Client: What is the target, and where does the binder sit?

Consultant: It is a putative quinol monooxygenase from Vibrio, possibly one domain of it. The binder, a nanobody, lies across a helix and the neighboring strands. Every structure and binding outcome here is computed, and none comes from measurement.

Client: The target sequence is MSKVILQGHILVPDNDLEAVTQALVVHKELTLEEPGCIVFRVSQSSLQPNRFEVYEEFTSREAFEAHQQRVKTSE

The starting nanobody, numbered sequentially along its chain, is QVQLQESGGGLVQPGGSLRLSCAASGDISSAISLGWYRQSPGKQRELVATIESNGDPMHVYSVKGRFTISRENAKNAWYLQMNSLKPEDTGVYYCHAYLRGRRSSWGQGTQVTVSS

This is the structural model for those sequences.
């Protein structure tokens, strides 16, 4: 089994910043409870207030796919 | 269960500063996140800031640059430094701990009033 590492960013419209920030807190909390999640970091950019940096590590592709399924079914 | 107690609230003039403290009755090192929420009159309780076990903070946009969350694991405590306070920051501030197993604990709240 190979560790899965993902890195990227999220751009959020100004009108959505408060709602998205609150949703990201919940999302991080739930993701960090997942048994296959090693790292889940979402960081606010100090220079671009609309930008969040994302870095994720999962123990396997199966763990990452389970994570994606959970995210897809939550609204 | 962990019990939480806020302190540091009060009355302050616009532009002033307050530092809120949350003391936990037990070990918070296993908490997934620690946070501060506030409730203004007539509104729902809303997020202000959180800090993860690794020290990564997150602040809502309305307080970013003015408020700073921090944690001190050795004292089972976390803090909210509030600078450049505005009347719209008035409300009851609650500390919060999110523990594994979808468990959470809330403090009883401390009043912050920003007024001339």

How do they meet?

Consultant: The nanobody's CDR1 and CDR3 meet target E29, L32 and E33. CDR2 forms salt bridges with target K28 and R41, while the framework reaches E18, T21, Q22 and V25.

Client: Each round mutates the nanobody's parent sequence, the best so far. What does L99I/R102I do?

Consultant: In CDR3, L99 grazes target E33, and the R102 backbone hydrogen-bonds to it. The pair is predicted to diminish binding. No reliable pose emerges, but two beta-branched residues may strain the loop.

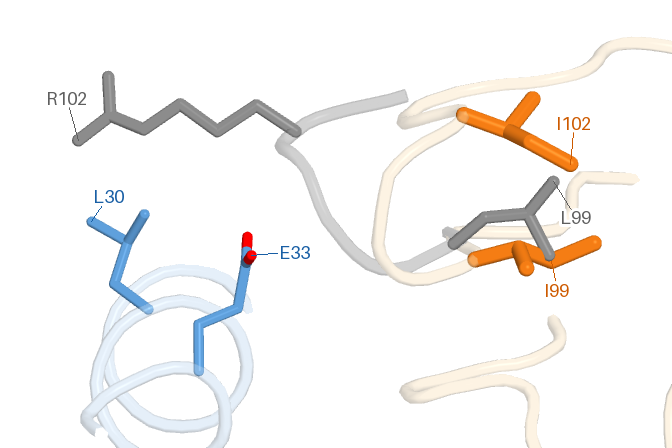
L99I/R102I overlaid on the parent pose near target L30 and E33, with old side chains gray, new ones orange and target residues blue. Only one of the repeated predictions is pictured each time, with dashes for its possible hydrogen bonds; only those that persist from model to model count as bonds in the text.

Client: What about M58Y/G101K?

Consultant: M58 in CDR2 rests against target T21, V42, Q44 and F52, and G101 in CDR3 makes a backbone hydrogen bond to E33. Predicted affinity decreases sharply, leaving the pose uncertain. Tyrosine may be too bulky, or the loop may need glycine's flexibility.

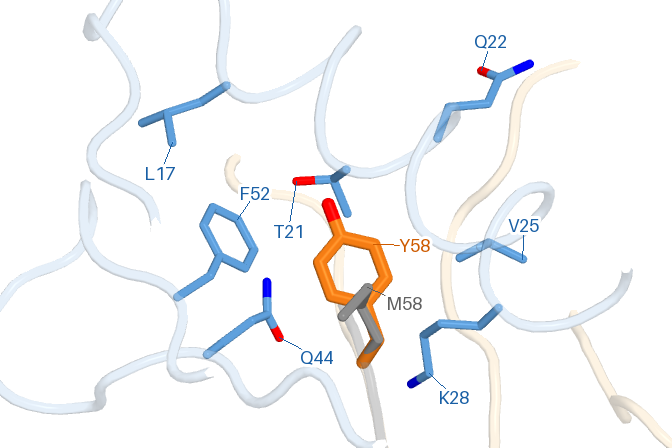
M58Y overlaid on the parent pose, with target residues including T21, V25, Q44 and F52.

Client: And E52L/R100D?

Consultant: E52 in CDR2 forms the salt bridge with target K28, and R100 in CDR3 hydrogen-bonds to the backbone of target L32. This is predicted to diminish binding greatly. There is no dependable pose, but leucine cannot pair with lysine's charge, and aspartate brings negative charge toward an acidic patch.

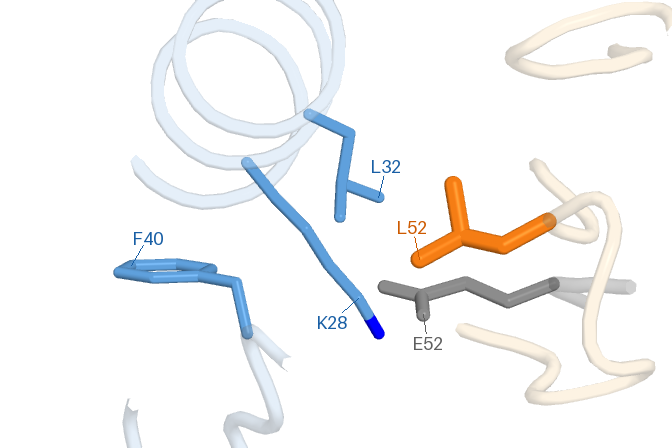
E52L beside target K28, L32 and F40.

Client: How does P57H/G101R fare?

Consultant: P57 in CDR2 only brushes target Q44, while G101 bonds to E33 through its backbone. Predicted affinity decreases steeply, with no trustworthy pose. Replacing proline and glycine could alter the shapes of both loops.

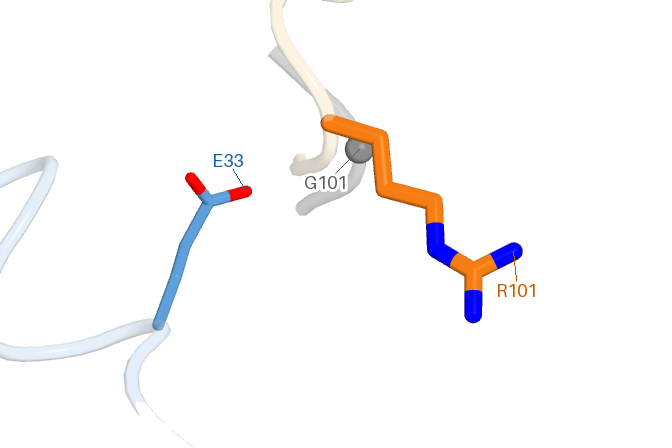
G101R beside target E33.

Client: What happens with T50I/Y98F?

Consultant: T50 in CDR2 touches target V25. Y98 in CDR3 lies against target E29 and E33, hydrogen-bonding to the latter. Predicted affinity decreases markedly, and the binder's placement is unresolved. Both mutations remove a hydroxyl, and either could be responsible.

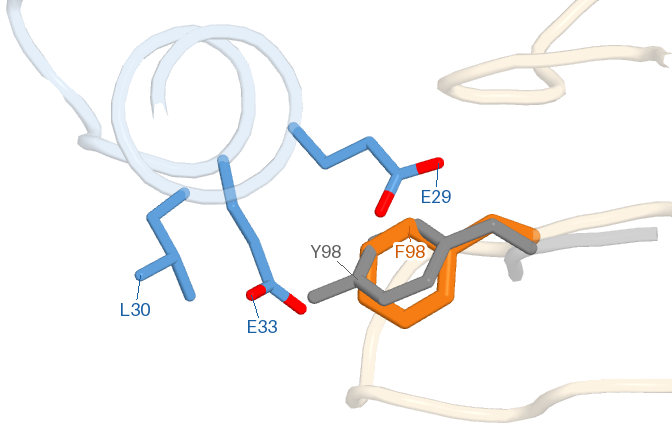
Y98F beside target E29, L30 and E33.

Client: And N54D/Y98T?

Consultant: N54 in CDR2 has only slight contact with target R41, while Y98 covers E29 and E33. The combination is predicted to diminish binding substantially. No convincing pose results, though threonine is probably too short to replace the ring.

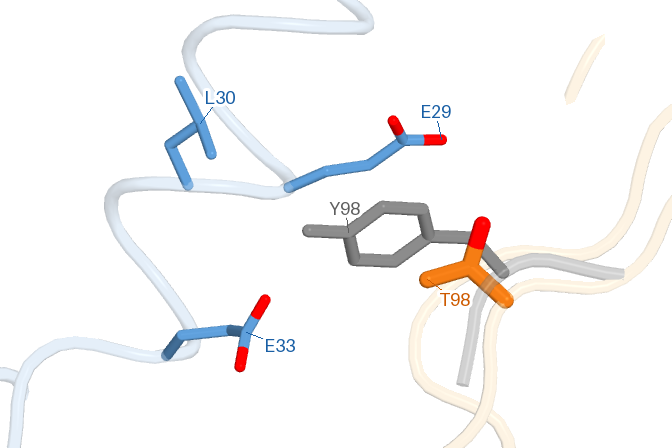
Y98T overlaid on the parent pose near target E29, L30 and E33.

Client: What if it is Y98T/R100F?

Consultant: These replace the ring over target E29 and E33 and the arginine bonded to the L32 backbone. Predicted affinity decreases heavily, without a settled pose. Losing the ring may matter, but phenylalanine also lacks arginine's hydrogen-bond donors.

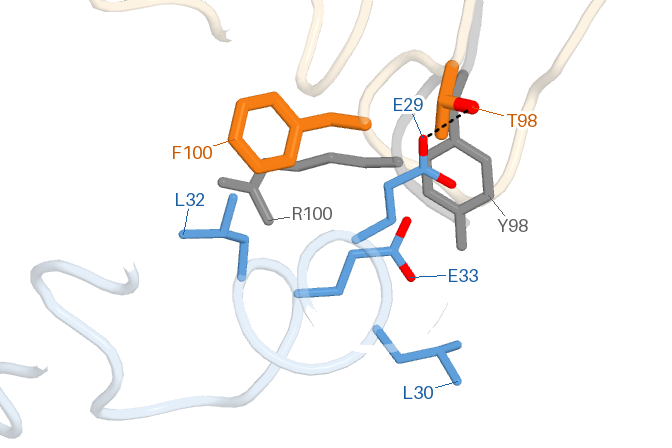
Y98T/R100F beside target E29, L30, L32 and E33.

Client: How about E52L/Y98N?

Consultant: E52 pairs with target K28, and Y98 contacts E29 and E33. The variant is predicted to diminish binding severely and has no credible pose. Plausibly, it gives up two anchors at once.

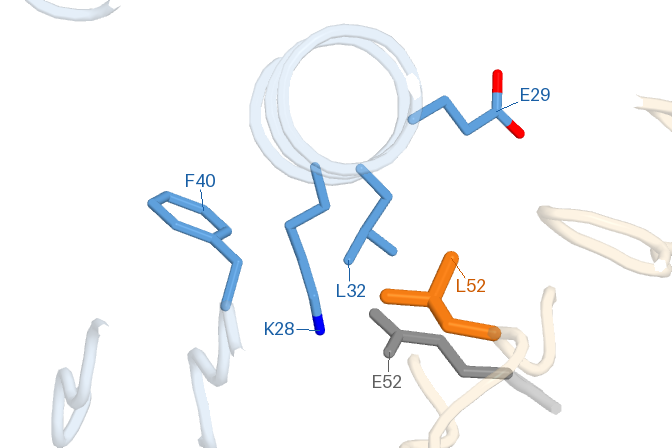
E52L beside target K28, E29, L32 and F40.

Client: And E52D/Y98F?

Consultant: Again, the old residues supply the salt bridge to target K28 and the ring that hydrogen-bonds to E33. Predicted affinity increases, and this becomes the parent sequence.

D52 keeps the salt bridge, and F98 still lies against E29 but loses the E33 bond. Binder R102 gains a salt bridge with E33, and N54 now touches target R41 and hydrogen-bonds to the F40 backbone. Two framework contacts, with target T21 and E18, drop away. The shorter acid may draw CDR2 closer, though neither mutation can take sole credit. Evidently the tyrosine hydroxyl is dispensable here, which casts suspicion on T50I in the earlier pairing.

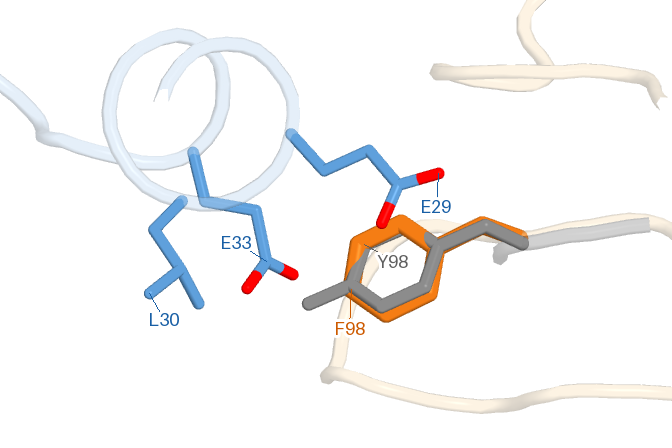
Y98F beside target E29, L30 and E33.

Client: From that parent, what does D56N/R100H do?

Consultant: D56 in CDR2 forms the salt bridge with target R41, and R100 bonds to the L32 backbone. Predicted affinity decreases sharply. The pose is unreliable, but asparagine lacks aspartate's charge and histidine lacks arginine's reach, so either loss could count.

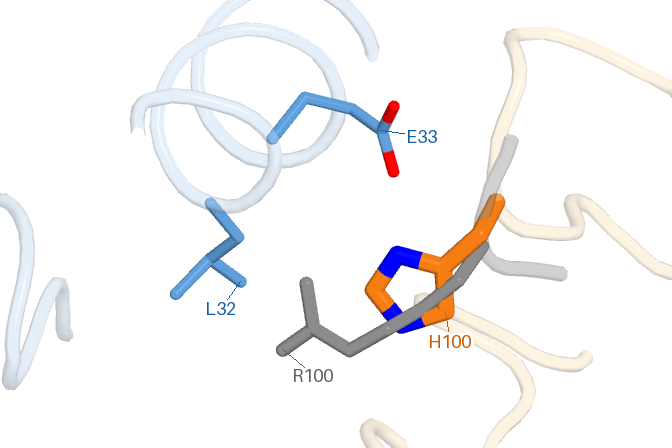
R100H beside target L32 and E33.

Client: What about D52S/R100K?

Consultant: D52 pairs with target K28, while R100 hydrogen-bonds to the L32 backbone. This is predicted to diminish binding greatly, with no clear pose. Serine cannot form the salt bridge, and lysine may not reproduce arginine's bonding geometry.

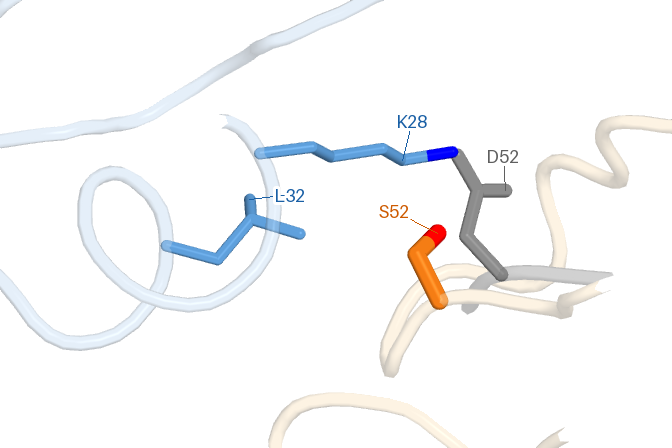
D52S beside target K28 and L32.

Client: And S33K/R102N?

Consultant: S33 in CDR1 touches and hydrogen-bonds to target E29. R102 holds target E33 by a backbone bond and a salt bridge. Predicted affinity decreases steeply, and no firm pose appears. Lysine may not fit in serine's space despite its complementary charge, and asparagine cannot keep the salt bridge.

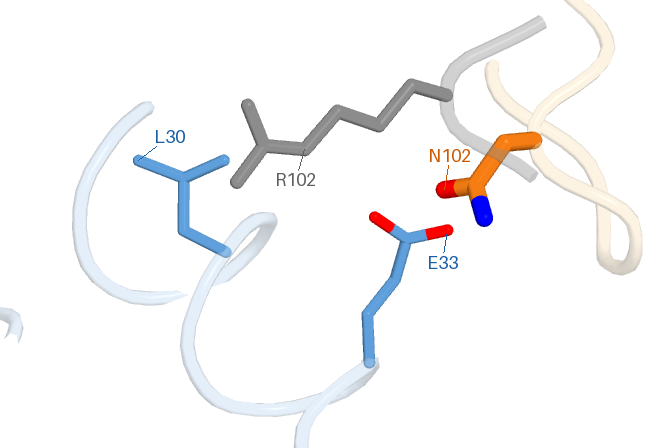
R102N overlaid on the parent pose near target L30 and E33.

Client: How does S53I/P57E fare?

Consultant: Both sit in CDR2, where S53 skims target L32 and P57 skims Q44. The pair is predicted to boost binding and is carried forward as the parent sequence.

I53 has no lasting target contact, and E57 merely grazes V42, so their own contacts do not explain the gain. Binder N54 switches its hydrogen bond from the target's F40 backbone to that of I38 and leaves R41. Binder L47 regains target T21 as M58 loses it, and framework E46 comes near the like-charged target E18. A change in loop shape may be responsible.

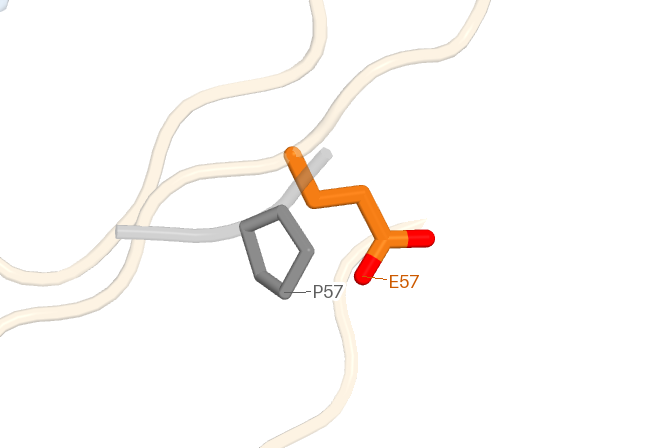
P57E, with no target residue close enough to be drawn.

Client: What does G101D/R102S do to that parent?

Consultant: G101 keeps its backbone bond to target E33, while R102 now rests on target L30, near the like-charged R70. Predicted affinity decreases markedly. Both new residues hydrogen-bond to E33, but the L30 contact goes, as does binder N54's bond to I38. Adding an acid and removing a base beside E33 probably costs more than the new bonds repay.

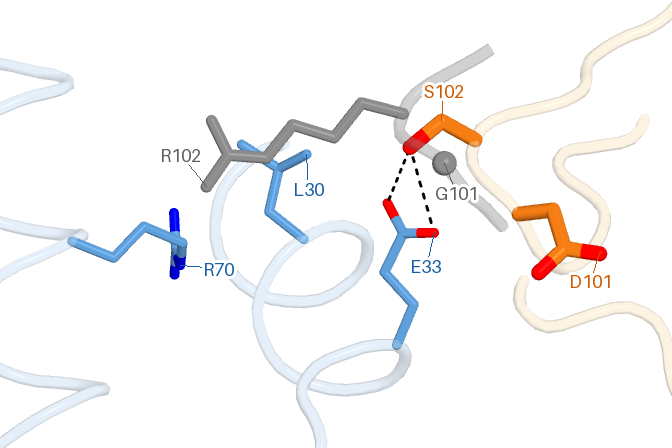
G101D/R102S beside target L30, E33 and R70.

Client: And N54D/G101R?

Consultant: N54 hydrogen-bonds to the backbone of target I38, and G101's backbone bonds to E33. These mutations are predicted to diminish binding substantially. R101 preserves its bond, but D54 loses I38 and only brushes L32. Aspartate lacks asparagine's side-chain donor, a plausible cause, although every replacement of G101 so far also accompanies a decrease.

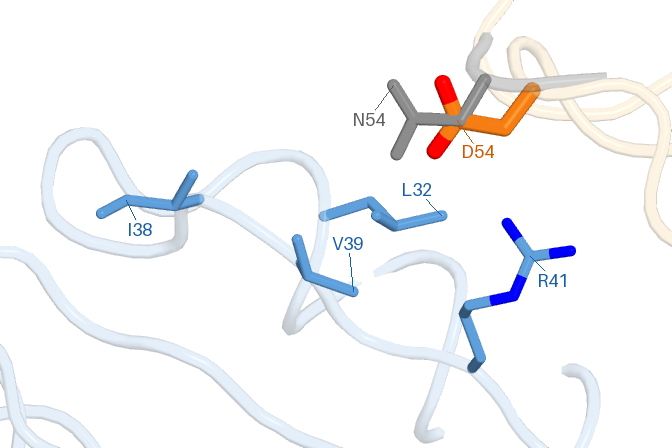
N54D beside target L32, I38, V39 and R41.

Client: What happens with D52L/R102H?

Consultant: D52 touches target K28 and L32 and salt-bridges to K28, while R102 lies against L30. Predicted affinity decreases heavily. L52 contacts K28, E29 and L32, and H102 hydrogen-bonds to E33. Binder D56 picks up a salt bridge with K28 but stops packing against R41, and N54 moves from I38 to F40. Extra packing seems a poor substitute for the acid at 52, though R102H may contribute.

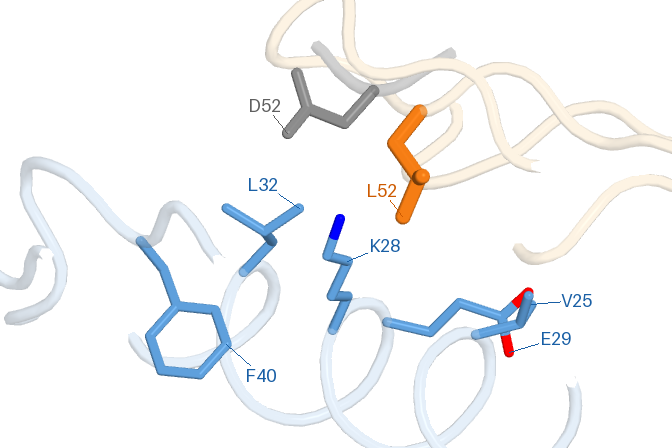
D52L beside target V25, K28, E29, L32 and F40.

Client: How about D52F/F98L?

Consultant: D52 meets target K28 and L32, and F98 spans E29 and E33. The pair is predicted to diminish binding severely. F52 touches V25, K28 and L32, while L98 retains only E29. Binder D56 trades its R41 salt bridge for one with K28, and N54 again moves to F40. This suggests that two acids are needed to satisfy both target charges, and leucine's smaller coverage may add to the loss.

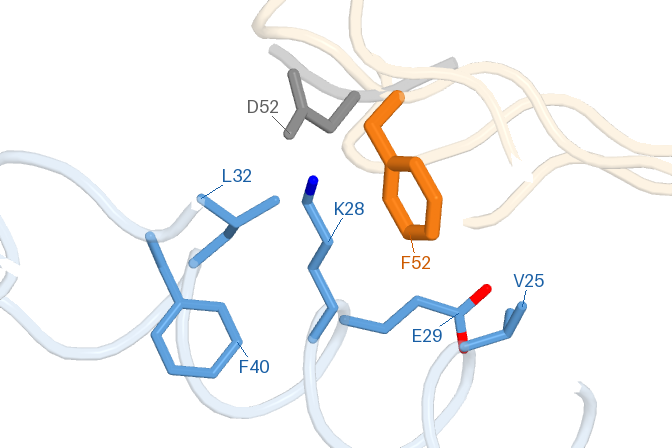
D52F beside target V25, K28, E29, L32 and F40.

Client: And I32G/H96Y?

Consultant: I32 in CDR1 nestles against target E29, L32 and E33, while H96 in CDR3 scarcely reaches E29. Predicted affinity decreases sharply, with no dependable pose. Glycine removes the whole packing side chain, and tyrosine may crowd the loop's base.

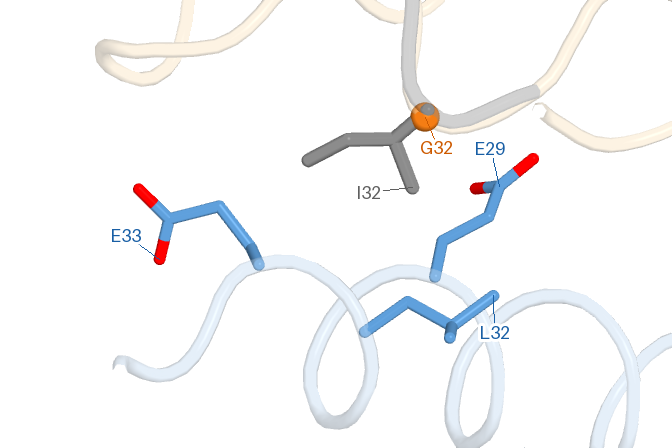
I32G overlaid on the parent pose near target E29, L32 and E33.

Client: Which design is best overall?

Consultant: The one carrying E52D/S53I/P57E/Y98F. Its predicted affinity is far higher than the starting nanobody's, although confidence in the modelled interface is only moderate.

Its sequence is QVQLQESGGGLVQPGGSLRLSCAASGDISSAISLGWYRQSPGKQRELVATIDINGDEMHVYSVKGRFTISRENAKNAWYLQMNSLKPEDTGVYYCHAFLRGRRSSWGQGTQVTVSS

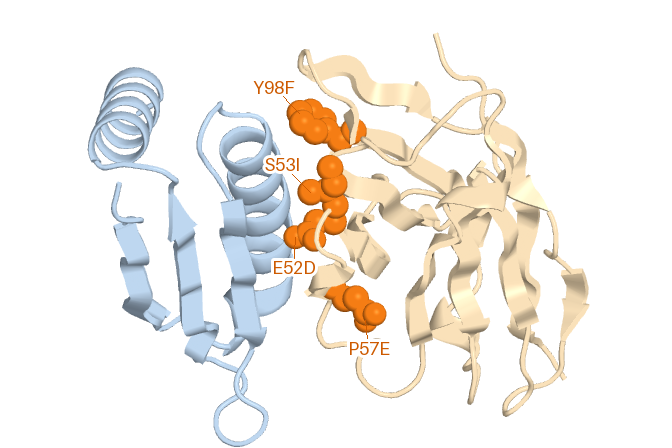
The final complex, with the target pale blue, the binder pale orange and side chains that differ from the start as orange spheres.

Client: So what does this target want from a binder?

Consultant: The predictions favor acids at binder positions 52 and 56, facing target K28 and R41, and a hydrogen-bond donor such as N54 for the strand backbone. Over target E29, L32 and E33, they favor hydrophobic I32, small polar S33 and an aromatic ring at 98, followed by R100, G101 and R102. Binder L47, T50 and M58 cover the patch around target V25. Peripheral positions 53 and 57 have room for change, with isoleucine and glutamate favored together.

The predictions disfavor an uncharged residue at 52, a nonaromatic one at 98, and replacements of the CDR3 arginines or G101. Because every round changes two residues, these preferences are inferences from pairs.